# Mutating a nanobody against a cyanobacterial acyl carrier protein

The target is an acyl carrier protein from Cyanobacteriota: MQLTESQIEATIIDILKDMTQDWDLDLNEKISPETQIVEDLSFASVDIIHLIVSIEEHYKQKLGFQELVMRNGRYIDDITVNEFVEFVSAKLNGIS

The starting nanobody, numbered sequentially rather than by an antibody scheme: QVQLQESGGGLVQPGGSLRLSCAASGGDFANSIMSWVRQAPGEGREWVSSIFVKYSVTFYADSVKGRFTIARDNVKNTLYLLMDSLKSDDTAVYYCAKREDFFKGGEYEHWGQGTQVTVSS

Predicted complex (target, then binder):
């Protein structure tokens, strides 16, 4: 079954809202595709791993997130919600 | 005060297998990011593998992916590195280390003394 990026985006945003509901975030801020996980949401490494685990549990499969967040022991400084959505879409729909 | 002690190194033939252990004490092992780092003679330190202990989420260097397995035992507070299909290029001192943060380029804050692995025909 093909999932749309909009469906995947909604799922990831719901997970992020659940993870951050007790955090001291600006109430006027909305989580959007342009939201930067580290800069805008103050995620530490364990929070990024928590997000990854939550996504994989939701879809009941491993998605190979090491490819998204690091290469050869080096990692990116930040990542947007949309980059998560595009990665998950590619893995779930067999594009990459 | 965190203390890390490696063991299980030795001499092994190419294609062989070895299991390294790292006993951890004095810290919160269950909520730690634990790593294996190796250093061959005359070389810099090379990251090998990491585990987010709480979630059992693992990361591997491309040079060891598919051959090495990182694991932990939360009851014994022990980190493992299961090494299969060993090659001469794997010869190094292997260190157990604890990181503050994996994605922000954090420094390793605690190191063990290392255990020698030698792969020789």
């Amino acid at each position: 079954m093909q999932l749309t990026e909009s469906q995947i985006e909604a799922t990831i945003i719901d997970i992020l809202k659940d993870m951050t509901q007790d955090w001291d975030l600006d109430l006027n801020e909305k989580i959007s595709p342009e939201t930067q996980i580290v800069e805008d949401l103050s995620f530490a490494s364990v929070d990024i791993i928590h997000l990854i685990v939550s996504i994989e549990e939701h879809y009941k499969q491993k998605l190979g997130f090491q490819e998204l967040v690091m290469r050869n022991g080096r990692y990116i400084d930040d990542i947007t919600v949309n980059e998560f959505v595009e990665f998950v879409s590619a893995k779930l729909n067999g594009i990459s | 005060q965190v203390q890390l002690q490696e063991s299980g190194g030795g001499l092994v033939q190419p294609g062989g297998s070895l299991r390294l252990s790292c006993a951890a004490s004095g810290g919160d092992f269950a909520n730690s990011i634990m790593s294996w780092v190796r250093q061959a003679p005359g070389e810099g330190r090379e990251w090998v593998s990491s585990i987010f202990v709480k979630y059992s989420v693992t990361f591997y260097a491309d040079s060891v992916k598919g051959r090495f397995t990182i694991a932990r035992d939360n009851v014994k507070n022990t980190l493992y590195l299961l090494m299969d299909s060993l090659k001469s290029d794997d010869t190094a001192v292997y260190y157990c280390a604890k990181r503050e943060d994996f994605f922000k380029g954090g420094e390793y804050e605690h190191w063990g003394q290392g255990t020698q692995v030698t792969v020789s025909s």

Every structure and binding outcome here is computed, and none has been measured.

## Round 1

Y55I and G105S put the variant far behind the starting nanobody in the prediction, so the start remains the working design. Binder Tyr55, in CDR2, rests against the target's helical Ile49, His50 and Val53, while the backbone of CDR3's Gly105 hydrogen-bonds to target Tyr75. The variant cannot be placed reliably, leaving its new contacts unknown.

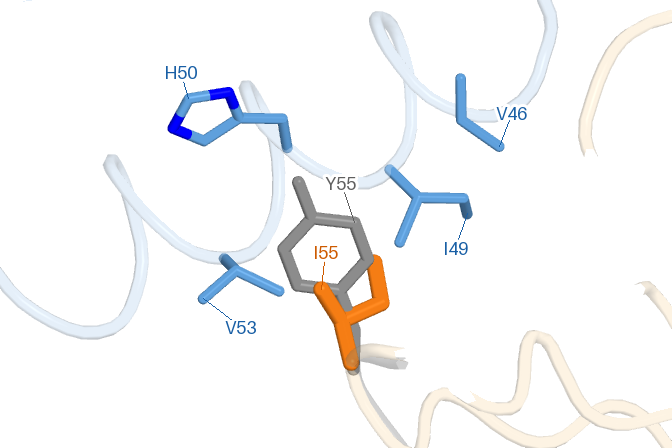
Y55I overlaid on the earlier pose, with the old side chain gray, the new one orange, and target Val46, Ile49, His50 and Val53 blue. Here and below, any dashes link polar atoms that lie close in one sampled model; the description keeps to bonds found in a majority of the models.

## Round 2

With F52Y and V57A, the modelled interaction gets much weaker. Both original CDR2 residues touch target Ile49, and Phe52 also meets target Ser45. Adding a hydroxyl and shortening a neighbor may spoil this nonpolar cover, though no dependable pose confirms it.

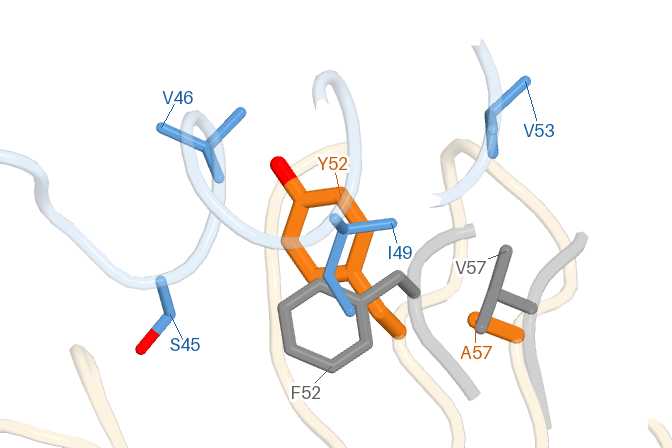
F52Y and V57A beside target Ser45, Val46, Ile49 and Val53.

## Round 3

Y55G, V57L, F102M and K104F are predicted to be very damaging. Glycine removes the ring lying against the target helix, while the CDR3 mutations replace side chains touching target Met70 and Val38. Without a trustworthy new pose, their effects cannot be separated.

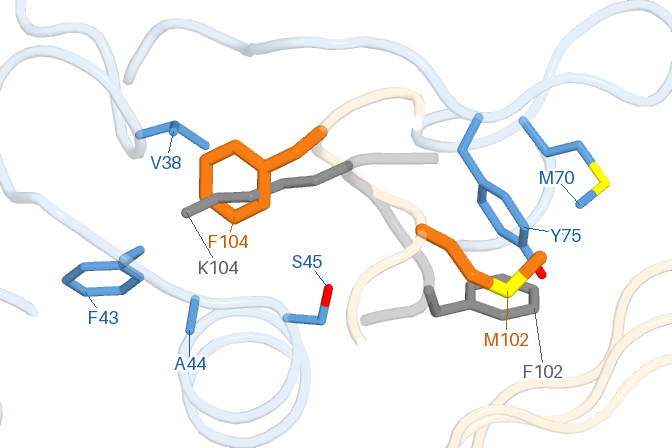
K104F and F102M near target Val38, Ser45, Met70 and Tyr75.

## Round 4

F52V, F59L, D101R and F102P make the nanobody far less likely to bind, by the model. Binder Phe59 originally spans target Ile49, Gln66, Val69 and Met70, and binder Asp101 and the Phe102 backbone hydrogen-bond to target Ser45. The new arrangement is uncertain, but a reversed charge and a proline, which lacks a backbone NH, could disrupt those bonds.

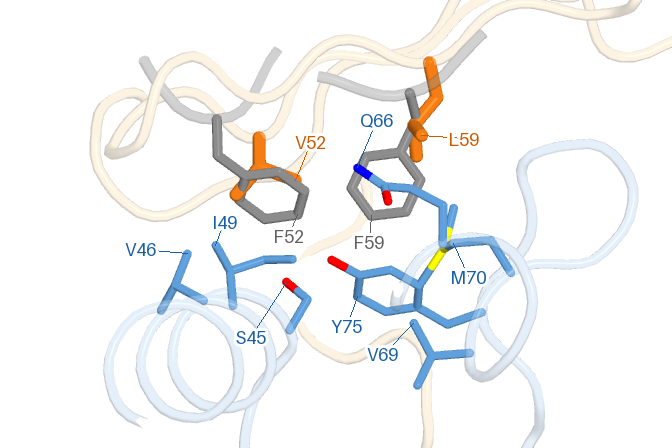
F59L and F52V near target Ser45, Ile49, Gln66, Val69 and Met70.

## Round 5

The combination of F52Y, Y55F, V57N and G106Y comes out far behind in the prediction. The CDR2 mutations all surround target Ile49, which may be a poor partner for polar asparagine. Binder Gly106 only grazes target Tyr75, and the model cannot say where its bulky replacement sits.

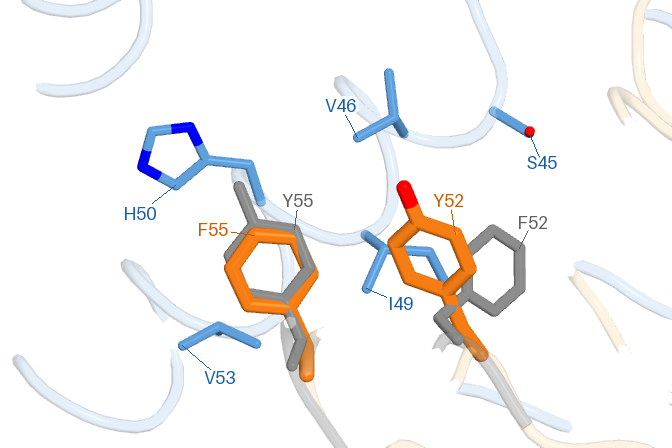
Y55F and F52Y beside target Ser45, Ile49, His50 and Val53.

## Round 6

F52V, F59H, D101Y and F102L greatly weaken the modelled interaction. The binder gives up phenylalanines touching target Ile49 and Met70, along with the aspartate that bonds to target Ser45. Both packing and hydrogen bonding may suffer, although the variant's position is unresolved.

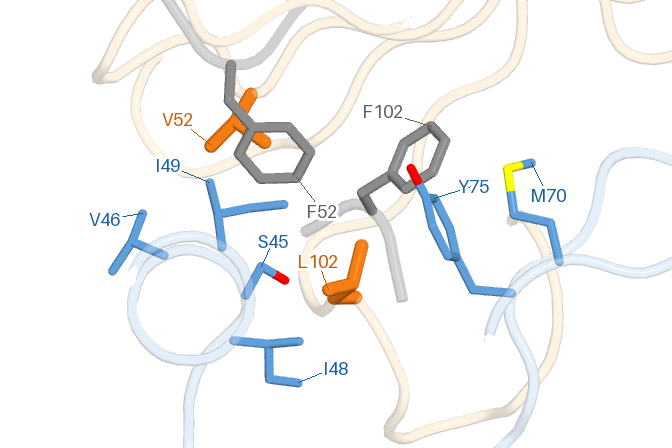
F102L and F52V near target Ser45, Ile49, Met70 and Tyr75.

## Round 7

For Y55L, F59Y and F103P, the prediction is a large loss. Binder Phe103 nestles among target Ser45, Ile48, Ile49, Val69 and Tyr75, with its backbone bonded to Ser45. Proline could disturb both roles, but the CDR2 mutations may contribute too, and no credible pose emerges.

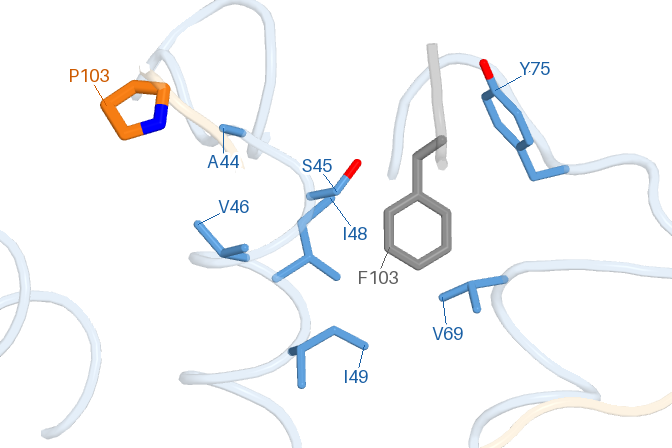
F103P overlaid on the earlier pose, among target Ser45, Ile48, Ile49, Val69 and Tyr75.

## Round 8

F103E with K104P is predicted to be damaging, so the working design is still the start. Glutamate brings charge to a largely nonpolar site, and proline replaces the lysine touching target Val38. The cost of burying a charge is a plausible explanation, though the new contacts are unknown.

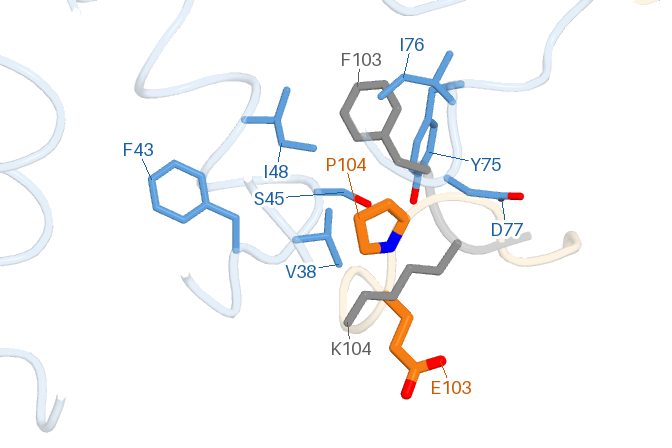
K104P and F103E near target Val38, Ser45, Ile48 and Tyr75.

## Round 9

Y55L and F103L come out far ahead in the prediction and enter the working design. Binder Leu55 keeps the contacts with target Ile49, His50 and Val53. Binder Leu103 loses the backbone bond but still touches target Ser45 and Ile48, trading target Ile49, Val69 and Tyr75 for Val38, Ala44 and Asp77.

Meanwhile, binder Phe52 and Phe59 reach target Tyr75, and binder Phe102 replaces Phe52 against target Ser45. This suggests that the interface resettles as a whole, and neither mutation can take sole credit.

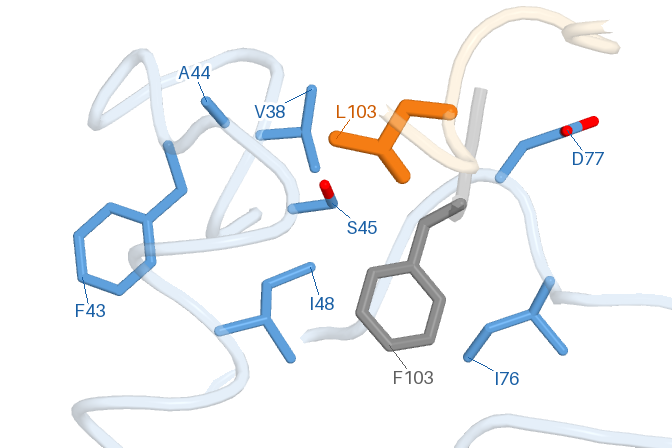
F103L among target Val38, Ala44, Ser45, Ile48 and Asp77.

## Round 10

Adding F102Y, L103H and G105R makes binding much less likely, by the model. Binder Phe102 now lies against target Ser45, Ile48, Ile49 and Tyr75, with binder Leu103 alongside, so more polar replacements may fit poorly. Binder Gly105 skims target Asp77, but there is no reliable structure to support a salt bridge from arginine.

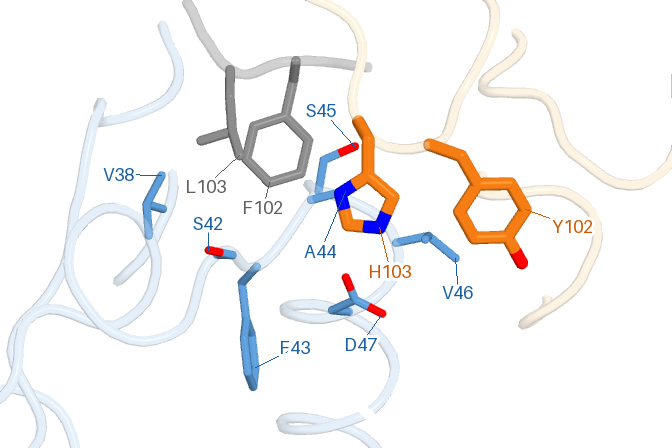
L103H and F102Y overlaid on the earlier pose, near target Val38, Ala44 and Ser45.

## Round 11

N31R, L55R, R99D and L103F fall far behind the working design in the prediction. Binder positions 31 and 99 have little or no target contact, whereas arginine at 55 puts charge where leucine meets target Ile49 and Val53. That may be costly, but the uncertain placement prevents blaming any one mutation.

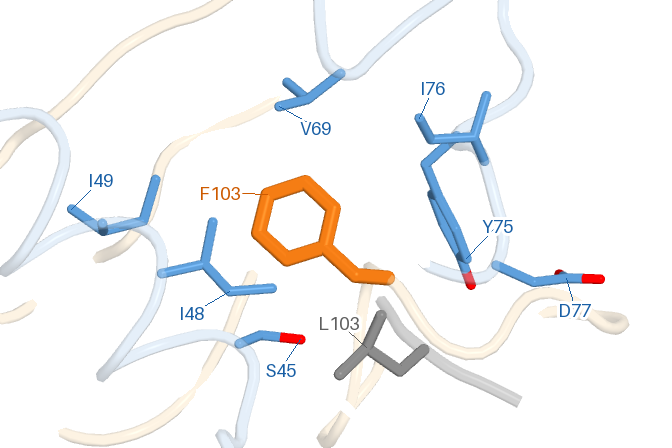
L103F near target Ser45, Ile48, Tyr75 and Asp77.

## Round 12

The modelled interaction gets far weaker with F52L and L55D. Binder Phe52 bridges target Ile49 and Tyr75, which leucine may span less well, and aspartate seems ill-suited to the nonpolar helix face beneath binder position 55. Both are inferences, since the variant finds no convincing pose.

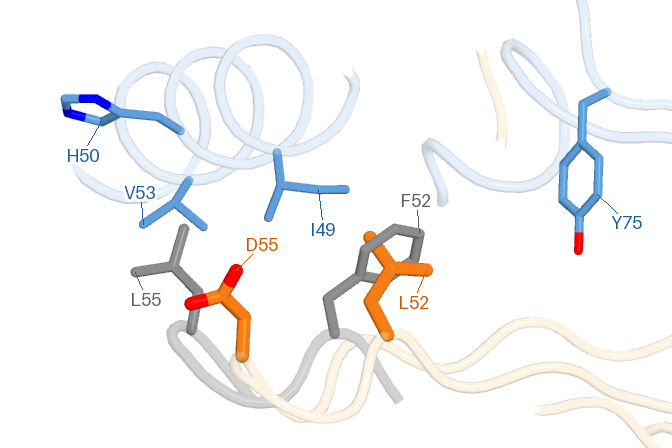
L55D and F52L beside target Ile49, His50, Val53 and Tyr75.

## Round 13

T58V, L103F and G106E are predicted to be advantageous, and all are carried forward. Binder Phe103 keeps leucine's partners and adds target Tyr75. Binder Val58, like the threonine before it, only brushes target Gln66, and binder Glu106 makes no lasting contact.

Elsewhere, binder Trp47 gains target Asn72 and binder Phe52 gains target Ser45 and Val46, while binder Phe59 and Phe102 lose some packing. The larger ring may help, but its effect is not isolated.

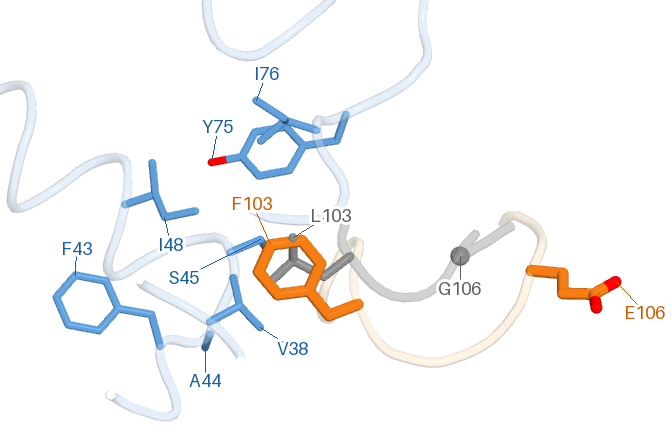
L103F and G106E near target Val38, Ala44, Ser45, Ile48 and Tyr75.

## Round 14

L55F, V57I and F102I are, by the model, severely damaging. The original residues cover target Val46, Ile49 and His50 from CDR2, and target Ser45, Met70 and Tyr75 from CDR3. Every replacement is hydrophobic, yet the variant cannot be positioned with confidence, suggesting that shape also matters.

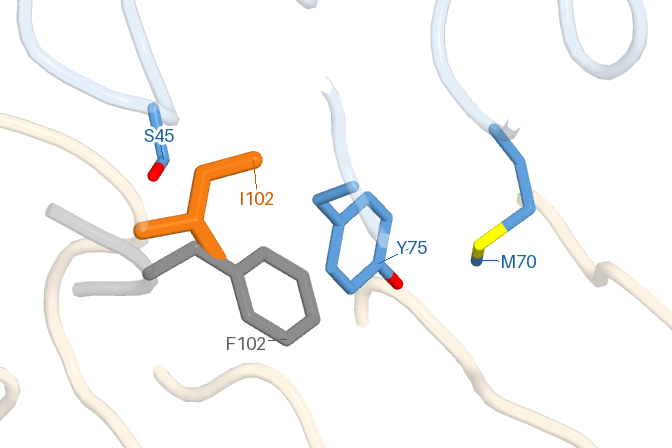
F102I beside target Ser45, Met70 and Tyr75.

## Round 15

With L55Y, S56G, R99Q and F103L, the modelled interaction gets stronger, giving a new working design. Binder Tyr55 adds target Val53 to leucine's contacts, while binder Leu103 lets go of target Ile48 and Tyr75. Binder Phe102 and Phe59, respectively, pick those up, and the contacts Trp47 and Phe52 gained in round 13 disappear. Binder positions 56 and 99 make no steady contact before or after, so contacts do not explain any part they play.

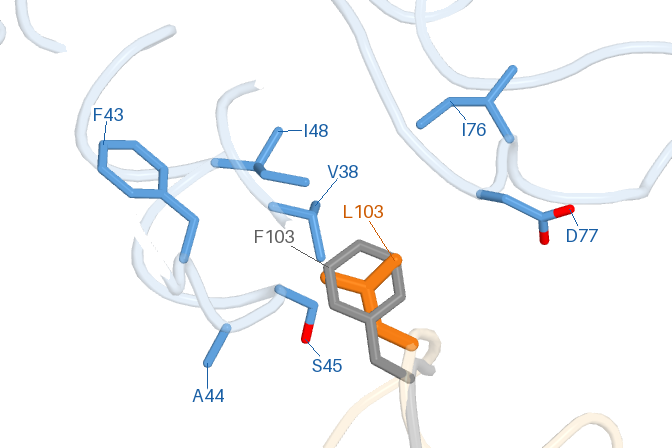
F103L among target Val38, Ala44, Ser45, Ile48 and Asp77.

## Round 16

K54V, Y55G and L103F leave the nanobody far behind in the prediction. Binder Val54 gains target Val46, and binder Phe103 exchanges target Ala44 for Ile48 and Ile76. However, binder Gly55 merely grazes target Ile49 where tyrosine covered the helix face, and binder Phe102 loses target Ile48. The lost helix packing probably outweighs the gains.

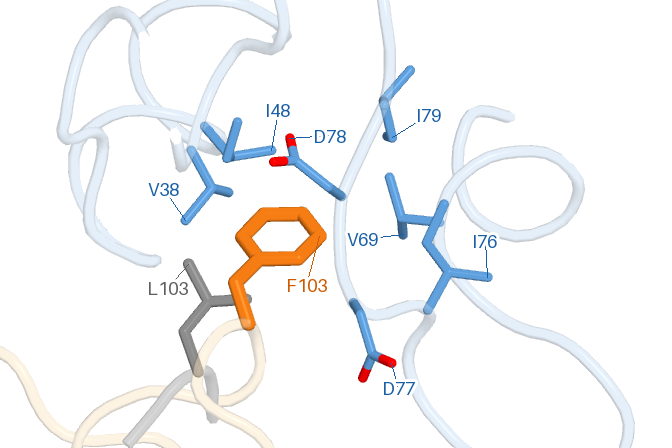
L103F near target Val38, Ile48, Ile76 and Asp77.

## What the predictions favor

The best design comes from round 15 and is predicted to be far ahead of the start, with a confidently modelled interface. Its net mutations are S56G, T58V, R99Q, F103L and G106E.

Its sequence: QVQLQESGGGLVQPGGSLRLSCAASGGDFANSIMSWVRQAPGEGREWVSSIFVKYGVVFYADSVKGRFTIARDNVKNTLYLLMDSLKSDDTAVYYCAKQEDFLKGEEYEHWGQGTQVTVSS

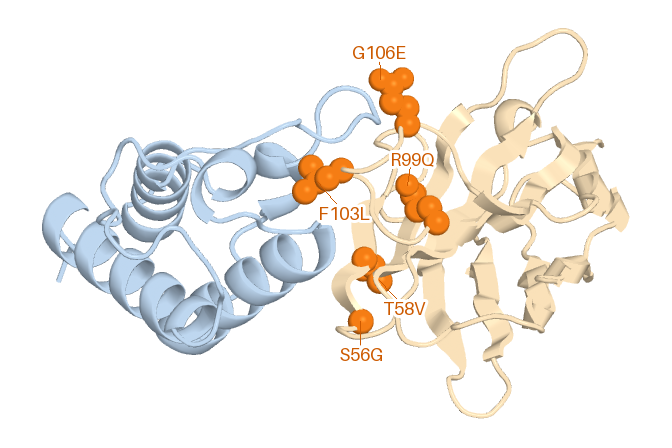
The final complex, with the target pale blue, the binder pale orange, and side chains that differ from the start as orange spheres.

The predictions favor hydrophobic cover around target Ile49, supplied by binder Phe52, Val57 and either tyrosine or leucine at 55. Alongside, binder Phe59 spans target Gln66, Val69, Met70 and Tyr75. From the binder's framework, Trp47 meets target Met70 and Gly73, and the Tyr60 backbone bonds to target Gln66.

In CDR3, they favor keeping Asp101 and Phe102, which hydrogen-bond to target Ser45, and placing leucine or phenylalanine at 103 against target Val38 and Ala44. Each of those two appears in both gains and losses, so neither is clearly preferable.

Variants with glycine or a charge at binder position 55, a polar residue or proline at 103, or any replacement tried at 52, 57, 59, 101 or 102 all fall behind in the prediction. These are the changes to avoid, bearing in mind that each was tested only in combination.